# Side-chain swaps in a nanobody against a Lactobacillales nuclease-domain protein

The target is a Phage-Barnase-EndoU-ColicinE5/D-RelE like nuclease 3 domain-containing protein from Lactobacillales.

Target sequence: MKIVGHLTPKVIKAFNLDYKPGEDITLSAQRKKHMEKHRQEFSDFDAIYERIPEIIAHPDYIGRHPDGQSLEYIKRIDGNVLVAVTLCDKLNVRTMFVIKDSKLKNYLNAGRAKKM

Starting nanobody binder, numbered sequentially along the chain: EVQLVESGGGLVQPGGSLTLSCAASGFTFSGYADAWYRQAPGKKRELVAGIYGGGYIEYMDSVKGRFTISRDNAKNSVYLQMNSLRAEDTAVYYCARIEYSEDDPGSELESWGQGTLVTVSS

The predicted pose of the binder on its target:
């Protein structure tokens, strides 16, 4: 389990989250194995995986999944990379995958995602 | 793919009330979220209210306290109670459902109704 980022006041305000600013966002080594089903979506999955801290620190967009229990950090790095972070108890990286430009546009038009 | 059918739109005076209904049929995934959007002439479609997993409910600021979203899972229907209607609430209202896999949050299907017109005018 390693710390890969922190919940910022800007993100808390964007979704009216009931968390303290600076709450740790963590990533377990076991989660990388779960993400392997998405490997084919990336030109260099391992390189992007190591950049998860950058994605969390400097997202281009932030969203909230319809399950109400995940934040979606989105950064335009060789495609639209989405890092999902749990909201259930601790803030843990849940998964990582790529979304198409058309899907990102739909998220923005629907108010699901917000530009940072 | 789920089919969504809206009803309940019409002409109403300022200060009046309407209830919009959205009946859903056909399912692909077990998890879903429902929302009402609206689009006024010459404007972008905007989220009015959403009812999501975990009991999370969201309203746009201008409708808070006036509109109430609710869902009846047994009837597979979602509702928007609109009270204290104003001229600026005039729009085509759309029901939308996002179905998702709880095992893979990236697996989603998005469905939209055809819309129901609400006109608020003296």
């Amino acid at each position: 389990m390693k710390i890969v980022g922190h919940l910022t006041p800007k993100v808390i305000k964007a979704f009216n989250l009931d968390y303290k600013p600076g709450e740790d966002i963590t990533l377990s080594a076991q989660r990388k194995k779960h993400m392997e089903k998405h490997r084919q979506e990336f030109s260099d999955f391992d390189a992007i995986y190591e950049r998860i801290p950058e994605i969390i620190a400097h997202p281009d967009y932030i969203g909230r999944h319809p399950d109400g229990q995940s934040l979606e950090y989105i950064k335009r790095i060789d495609g639209n990379v989405l890092v999902a972070v749990t909201l259930c108890d601790k803030l843990n990286v849940r998964t990582m995958f790529v979304i198409k430009d058309s899907k990102l546009k739909n998220y923005l038009n629907a108010g699901r995602a917000k530009k940072m | 793919e789920v089919q969504l059918v809206e009803s309940g739109g019409g002409l109403v005076q300022p200060g009046g009330s309407l209830t919009l209904s959205c009946a859903a049929s056909g399912f692909t995934f077990s998890g879903y979220a429902d929302a009402w959007y609206r689009q006024a002439p010459g404007k972008k479609r905007e989220l009015v209210a959403g009812i999501y997993g975990g009991g999370y409910i969201e309203y746009m600021d201008s409708v808070k306290g006036r509109f109430t979203i609710s869902r009846d899972n047994a009837k597979n229907s979602v509702y928007l109670q609109m009270n204290s209607l104003r001229a600026e609430d005039t729009a085509v209202y759309y029901c939308a459902r996002i179905e998702y896999s709880e095992d893979d949050p990236g697996s989603e299907l998005e469905s939209w109704g055809q819309g129901t017109l609400v006109t608020v005018s003296s």

All structures and binding outcomes here are computed predictions, not measurements.

## G to R at position 53

The binder's G53, in CDR2, makes a backbone-to-backbone hydrogen bond with target P66. With arginine here, binding is expected to decrease relative to the starting design, which remains the running best. The mutant has no reliable placement on the target, perhaps because a long side chain crowds this close backbone approach.

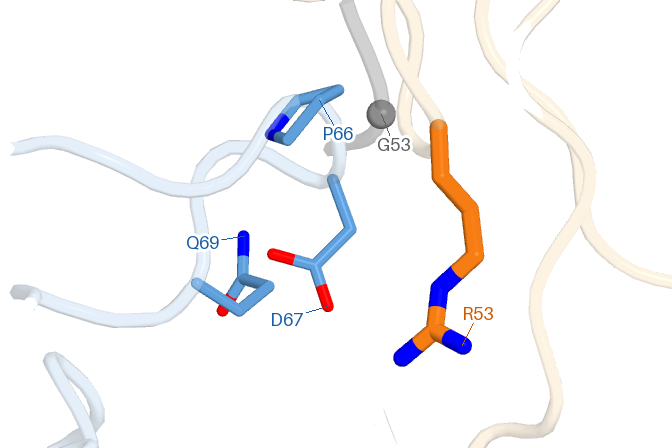
G to R at position 53 near target P66, D67 and Q69, with the old residue gray, the new one orange and the target's residues blue. Throughout, dashed lines are the polar contacts of just the one model drawn; the description keeps to bonds found in a majority of the models.

## Y to R at position 100

The binder's Y100, in CDR3, rests against target H65, P66 and D67. The swap to arginine is predicted to harm binding. No dependable complex emerges, suggesting that a flexible, charged chain cannot replace the flat ring against this target loop.

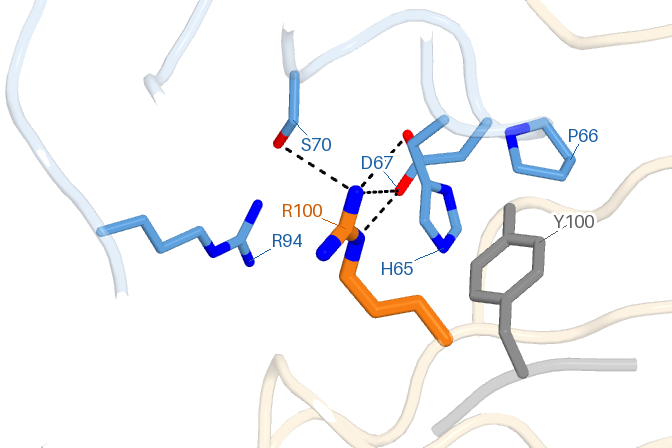
Y to R at position 100, with target H65, P66 and D67.

## Y to H at position 52, G to N at 53, G to T at 54

The binder's Y52 lies against target P66, G53 bonds to that proline's backbone, and G54 grazes target D67. The triple mutant is modelled as a weaker binder than the running best. Its position is uncertain; the smaller ring or the added bulk at either glycine could be responsible.

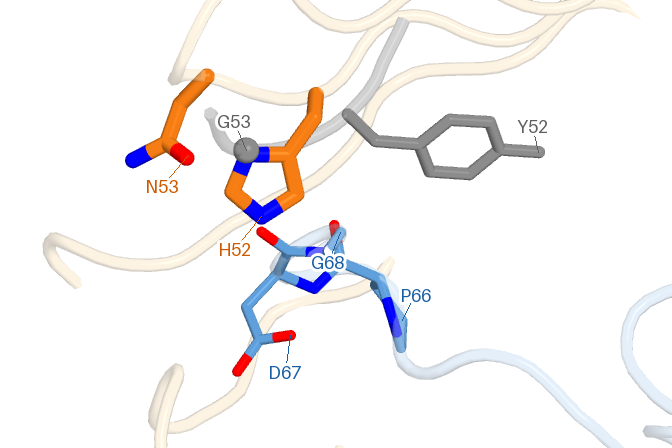
Y to H at position 52 and G to N at 53, overlaid on the earlier pose beside target P66, D67 and G68.

## P to D at position 105

The binder's P105 contacts target H65 and R94, and its backbone hydrogen-bonds to H65. Aspartate here appears to enhance predicted binding, and this mutant becomes the running best.

D105 only brushes target K37 and H38, but its neighbours rearrange. The backbone of binder D103 now bonds to target K37, while binder D104 gains a hydrogen bond to target H34 and a salt bridge with R94. Bonds from binder E102 to target R94 and from binder E108 to target H65 disappear. Removing the rigid proline probably lets this acidic loop settle against a basic patch.

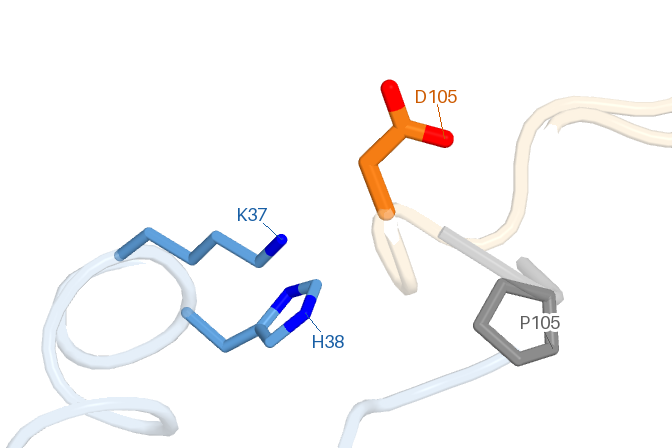
P to D at position 105 near target K37 and H38, with the old binder overlaid on the new pose.

## G to S at position 106, E to P at 108

The backbone of binder G106 bonds to target K103. Binder E108 hydrogen-bonds to target Y107 and pairs with R112, though it sits near the target's negative E72. With both swaps, binding is expected to fall sharply. No convincing arrangement is found; proline removes the charge pair, and either swap could restrict the loop's shape.

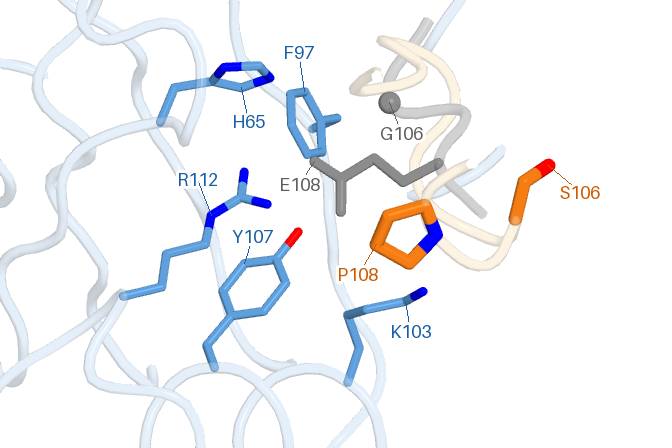
G to S at position 106 and E to P at 108, with target K103, Y107 and R112.

## G to A at position 54, Y to F at 56

The binder's G54 lightly touches target D67 and Q69, and Y56 leans on target R64. Together the swaps are predicted to benefit binding, and both join the running best.

A54 makes a backbone-to-backbone hydrogen bond with target D67 and contacts Q69, while F56 lies on target G68. Alanine may steady the CDR2 turn, and losing the hydroxyl may let the ring shift, but their contributions cannot be separated.

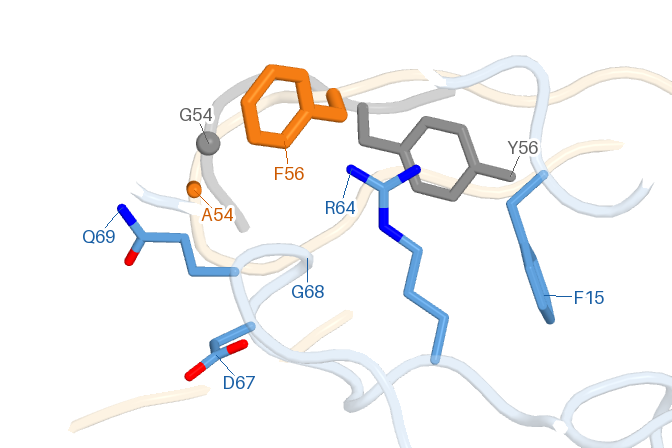
G to A at position 54 and Y to F at 56, with target R64, D67, G68 and Q69.

## G to S at position 53, I to K at 57, E to D at 58

The binder's G53 bonds to the backbone of target P66, I57 has no lasting contact, and E58 skims target K114. This mutant is modelled as neither stronger nor weaker, so the running best stands. S53 keeps the backbone bond and adds contact with target D67, while K57 and D58 hold no contacts. Binder D104 loses a salt bridge with target R31, so gains and losses may cancel.

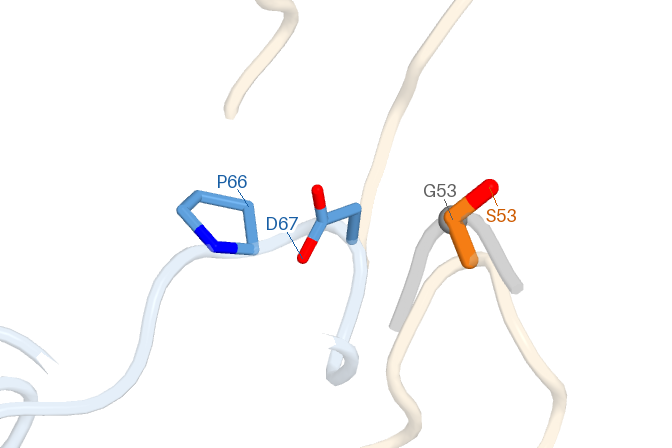
G to S at position 53, with target P66 and D67.

## G to S at position 53, I to K at 57, S to A at 107

The first two swaps recur, now with alanine replacing binder S107, which has no stable target contact. The combination appears to enhance predicted binding and becomes the running best.

S53 again keeps its bond and touches target D67, while K57 and A107 make no steady contact. Binder D105 gains a salt bridge with target K37, plus a hydrogen bond and packing with H38, as binder D104 loses contacts with target R31, H34 and R94. The difference from the previous mutant lies in adding A107, keeping E58, or both. Alanine may act indirectly by reshaping CDR3.

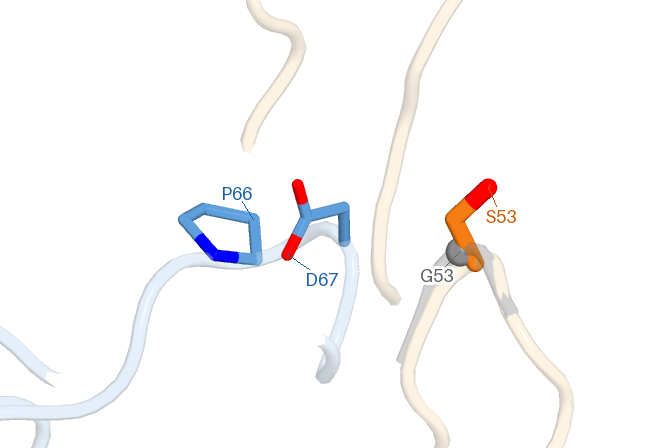
G to S at position 53, beside target P66 and D67.

## A to G at position 54, D to P at 105

The binder's A54 engages target D67 and Q69, and D105 now engages target K37, H38, T95 and F97. With both starting residues restored, binding is expected to drop steeply. G54 has no lasting contact, P105 offers only a backbone bond to target H65, and neighbouring CDR2 residues lose packing. Both binder loops seem to loosen.

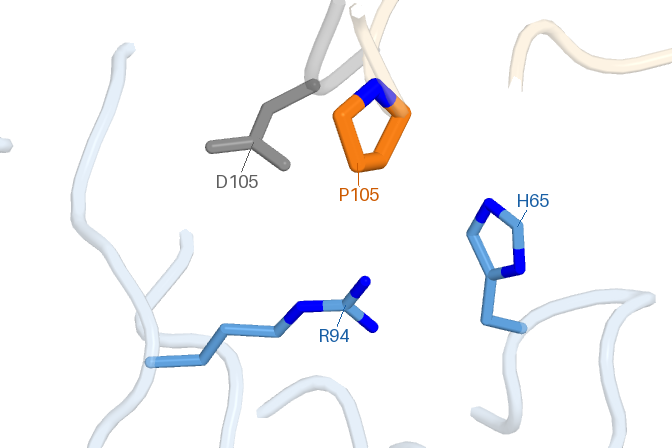
D to P at position 105 near target H65 and R94, with the old binder overlaid on the new pose.

## Y to R at position 100, in a new background

In the running best, Y100 still covers target H65, P66 and D67. Arginine is predicted to be very harmful to binding. The mutant again cannot be placed reliably, so the gains elsewhere apparently do not make the tyrosine dispensable.

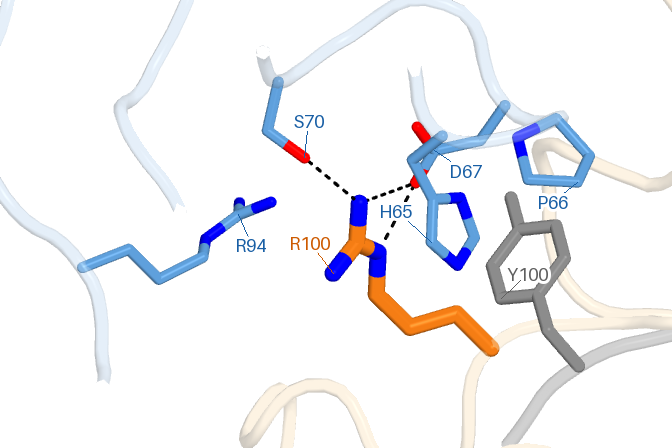
Y to R at position 100, with target H65, P66, D67, S70 and R94.

## A to R at position 54, I to Y at 98, E to F at 108

The binder's A54 meets target D67 and Q69, I98 touches target P66, and E108 bonds to target Y107 and R112. The mutant is modelled as a much weaker binder.

R54 keeps the backbone bond and adds a hydrogen bond to target Q69, Y98 shifts to target A110, and F108 lies against target P66, Y107, A110 and R112. The polar bonds of E108 vanish, and binder Y37, S53 and D105 each lose an interaction. The added bulk probably cannot repay these losses.

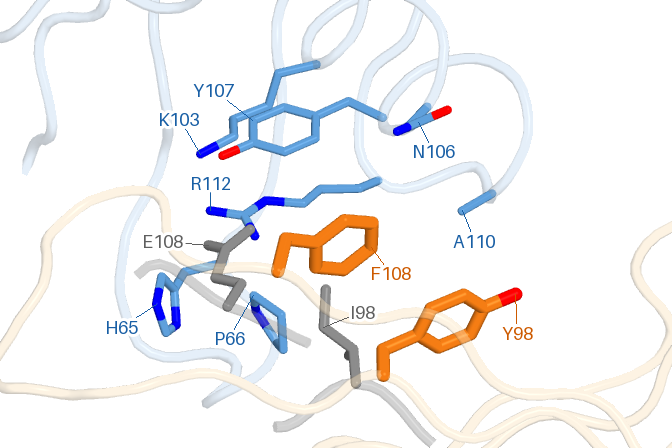
I to Y at position 98 and E to F at 108, with target P66, Y107, A110 and R112.

## S to D at position 53, A to T at 54, Y to M at 100

The binder's S53 and A54 bond to the target backbone at P66 and D67, and Y100 rests on the same loop. These swaps appear to impair predicted binding severely. No trustworthy complex results. Repulsion between D53 and target D67, crowding by branched threonine and loss of the ring are all plausible causes.

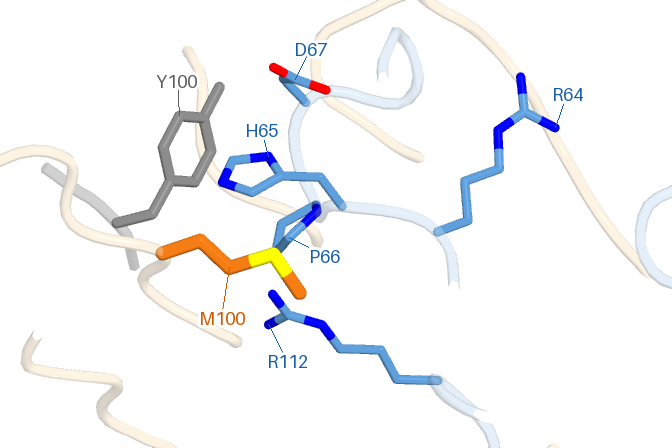
Y to M at position 100, overlaid on the earlier pose beside target H65, P66 and D67.

## Y to I at position 32, D to S at 105

The binder's Y32, in CDR1, grazes target P66, while D105 bonds to target K37, H38 and T95. With both swapped, binding is expected to decrease greatly. The new contacts are uncertain. Neutral serine cannot keep the salt bridge, though losing the CDR1 ring may also matter.

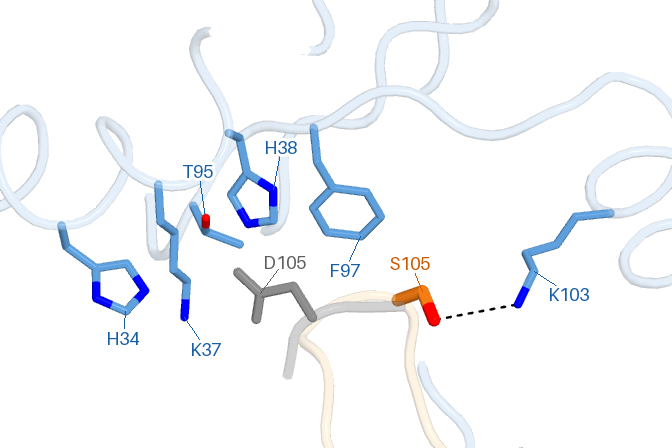
D to S at position 105, with target K37, H38, T95 and F97.

## G to R at position 106, E to M at 108

The binder's G106 bonds through its backbone to target K103, and E108 holds target Y107 and R112. The two swaps are predicted to harm binding badly.

R106 forms a salt bridge with target E41 and touches H38 and F97, while M108 contacts target H65, P66 and R112. The new charge pair apparently does not compensate for the original polar bonds and glycine's flexibility.

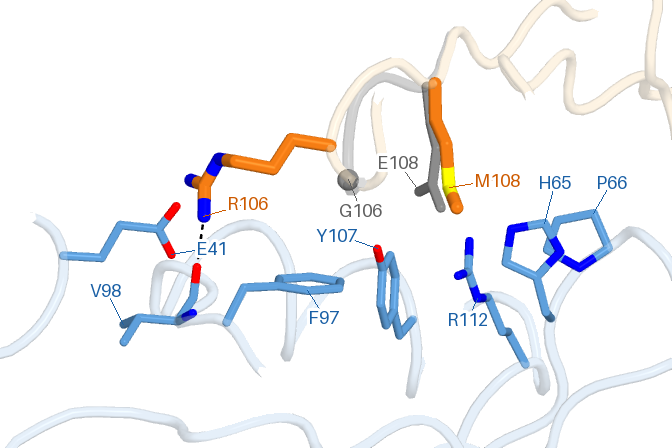
G to R at position 106 and E to M at 108, with target E41, H65, F97 and R112.

## Y to T at position 32, E to F at 108

The binder's Y32 just reaches target P66, and E108 pairs with target R112. This mutant is modelled as far weaker than the running best. It finds no settled position, which fits a need for glutamate at 108, although the CDR1 swap may share the blame.

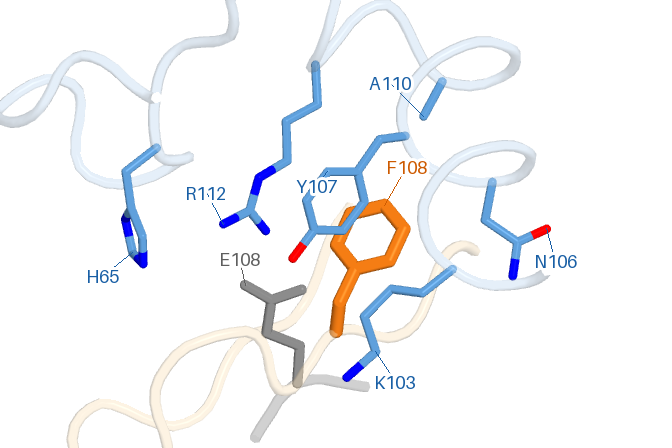
E to F at position 108, with target Y107, A110 and R112.

## Y to Q at position 52, I to V at 98, G to D at 106

The binder's Y52 now spans target R64 through G68, I98 touches target P66, and G106 bonds to target K103. The swaps appear to impair predicted binding heavily. The complex is poorly defined; smaller side chains may leave P66 less covered, and aspartate may strain the loop at 106.

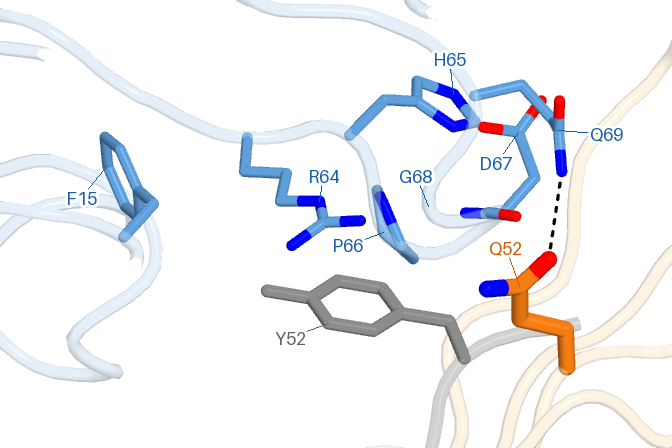
Y to Q at position 52, with target R64 through Q69.

## S to G at position 53, F to Y at 56, D to P at 105

The binder's S53 contacts target P66 and D67, F56 lies on target G68, and D105 bonds to target K37, H38 and T95. With all three reverted, binding is expected to fall markedly.

G53 keeps the backbone bond but loses target D67, and Y56 still touches target G68. P105 retains only packing on target F97, making the lost aspartate bonds the likeliest cause, though not an isolated one.

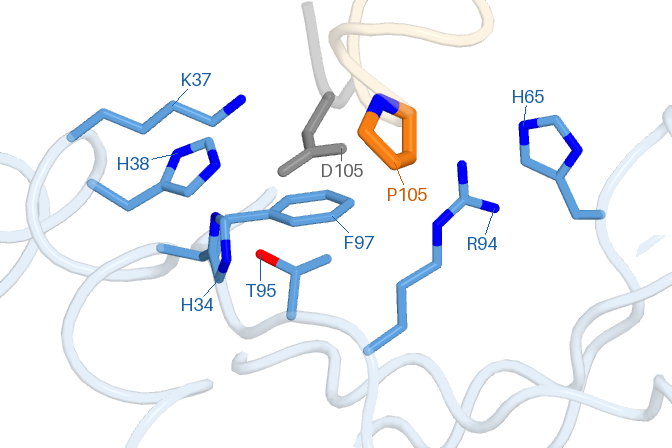
D to P at position 105, with target K37, H38, T95 and F97.

## D to G at position 105, G to R at 106

The binder's D105 pairs with target K37, and G106 bonds to target K103. These swaps are predicted to be highly detrimental to binding. No reliable placement emerges, possibly because the loop trades negative charge for positive near two target lysines.

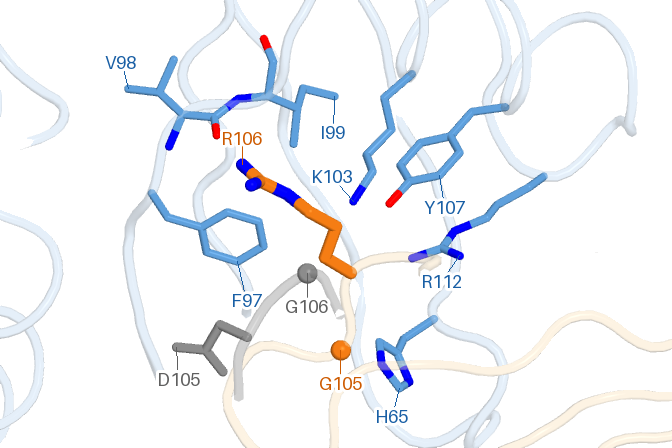
D to G at position 105 and G to R at 106, overlaid on the earlier pose beside target F97 and K103.

## Y to S at position 52, S to F at 53, Y to W at 100

The binder's Y52, S53 and Y100 all contact the target loop around P66 and D67. The mutant is modelled as much the weaker binder. Its contacts are unresolved, but removing one ring while adding bulk at the other two positions probably spoils the fit.

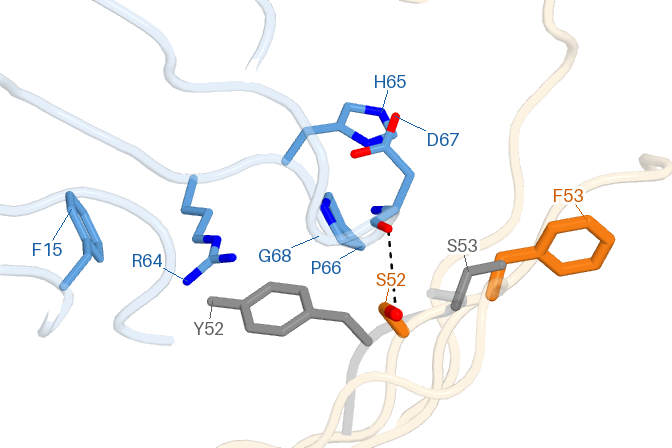
Y to S at position 52 and S to F at 53, with target R64 through G68.

## The overall best design

The best design carries G to S at position 53, G to A at 54, Y to F at 56, I to K at 57, P to D at 105 and S to A at 107. It is predicted to bind far better than the start, with moderate confidence in the modelled interface.

Final sequence: EVQLVESGGGLVQPGGSLTLSCAASGFTFSGYADAWYRQAPGKKRELVAGIYSAGFKEYMDSVKGRFTISRDNAKNSVYLQMNSLRAEDTAVYYCARIEYSEDDDGAELESWGQGTLVTVSS

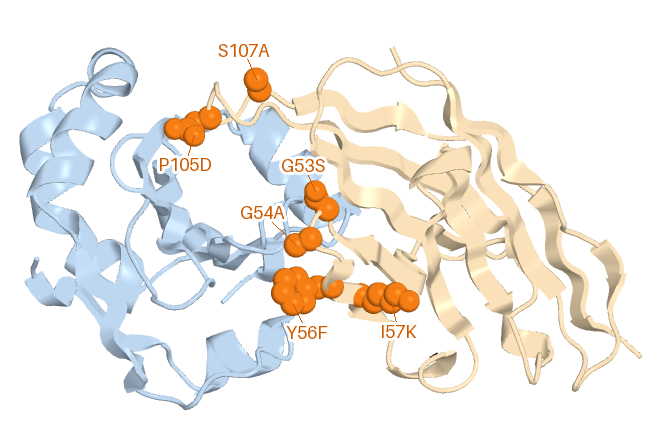
The final complex, with the target pale blue, the binder pale orange and side chains that differ from the start as orange spheres.

## What this target wants from a binder

Around the target loop from R64 to Q69, the predictions favor rings at binder positions 52, 56 and 100, with I98 and A33 against target P66. Small residues, S53 and A54, suit the spot where the two backbones bond. Nearby, binder Y37 holds target A110.

In CDR3, the predictions favor acidic side chains facing basic ones: binder D105 toward target K37 and its neighbours H38 and T95, and binder E108 toward target R112 and Y107, with flexible G106 between them. Binder K57 and A107 are carried along without direct contacts.

The predictions argue most directly against arginine at 53 or 100 and proline at 105, each compared through a single swap. Combined swaps also point away from bulky or acidic residues at 53, removing the ring at 52, replacing G106, and giving up the negative charge at 105 or 108, even where new contacts appear.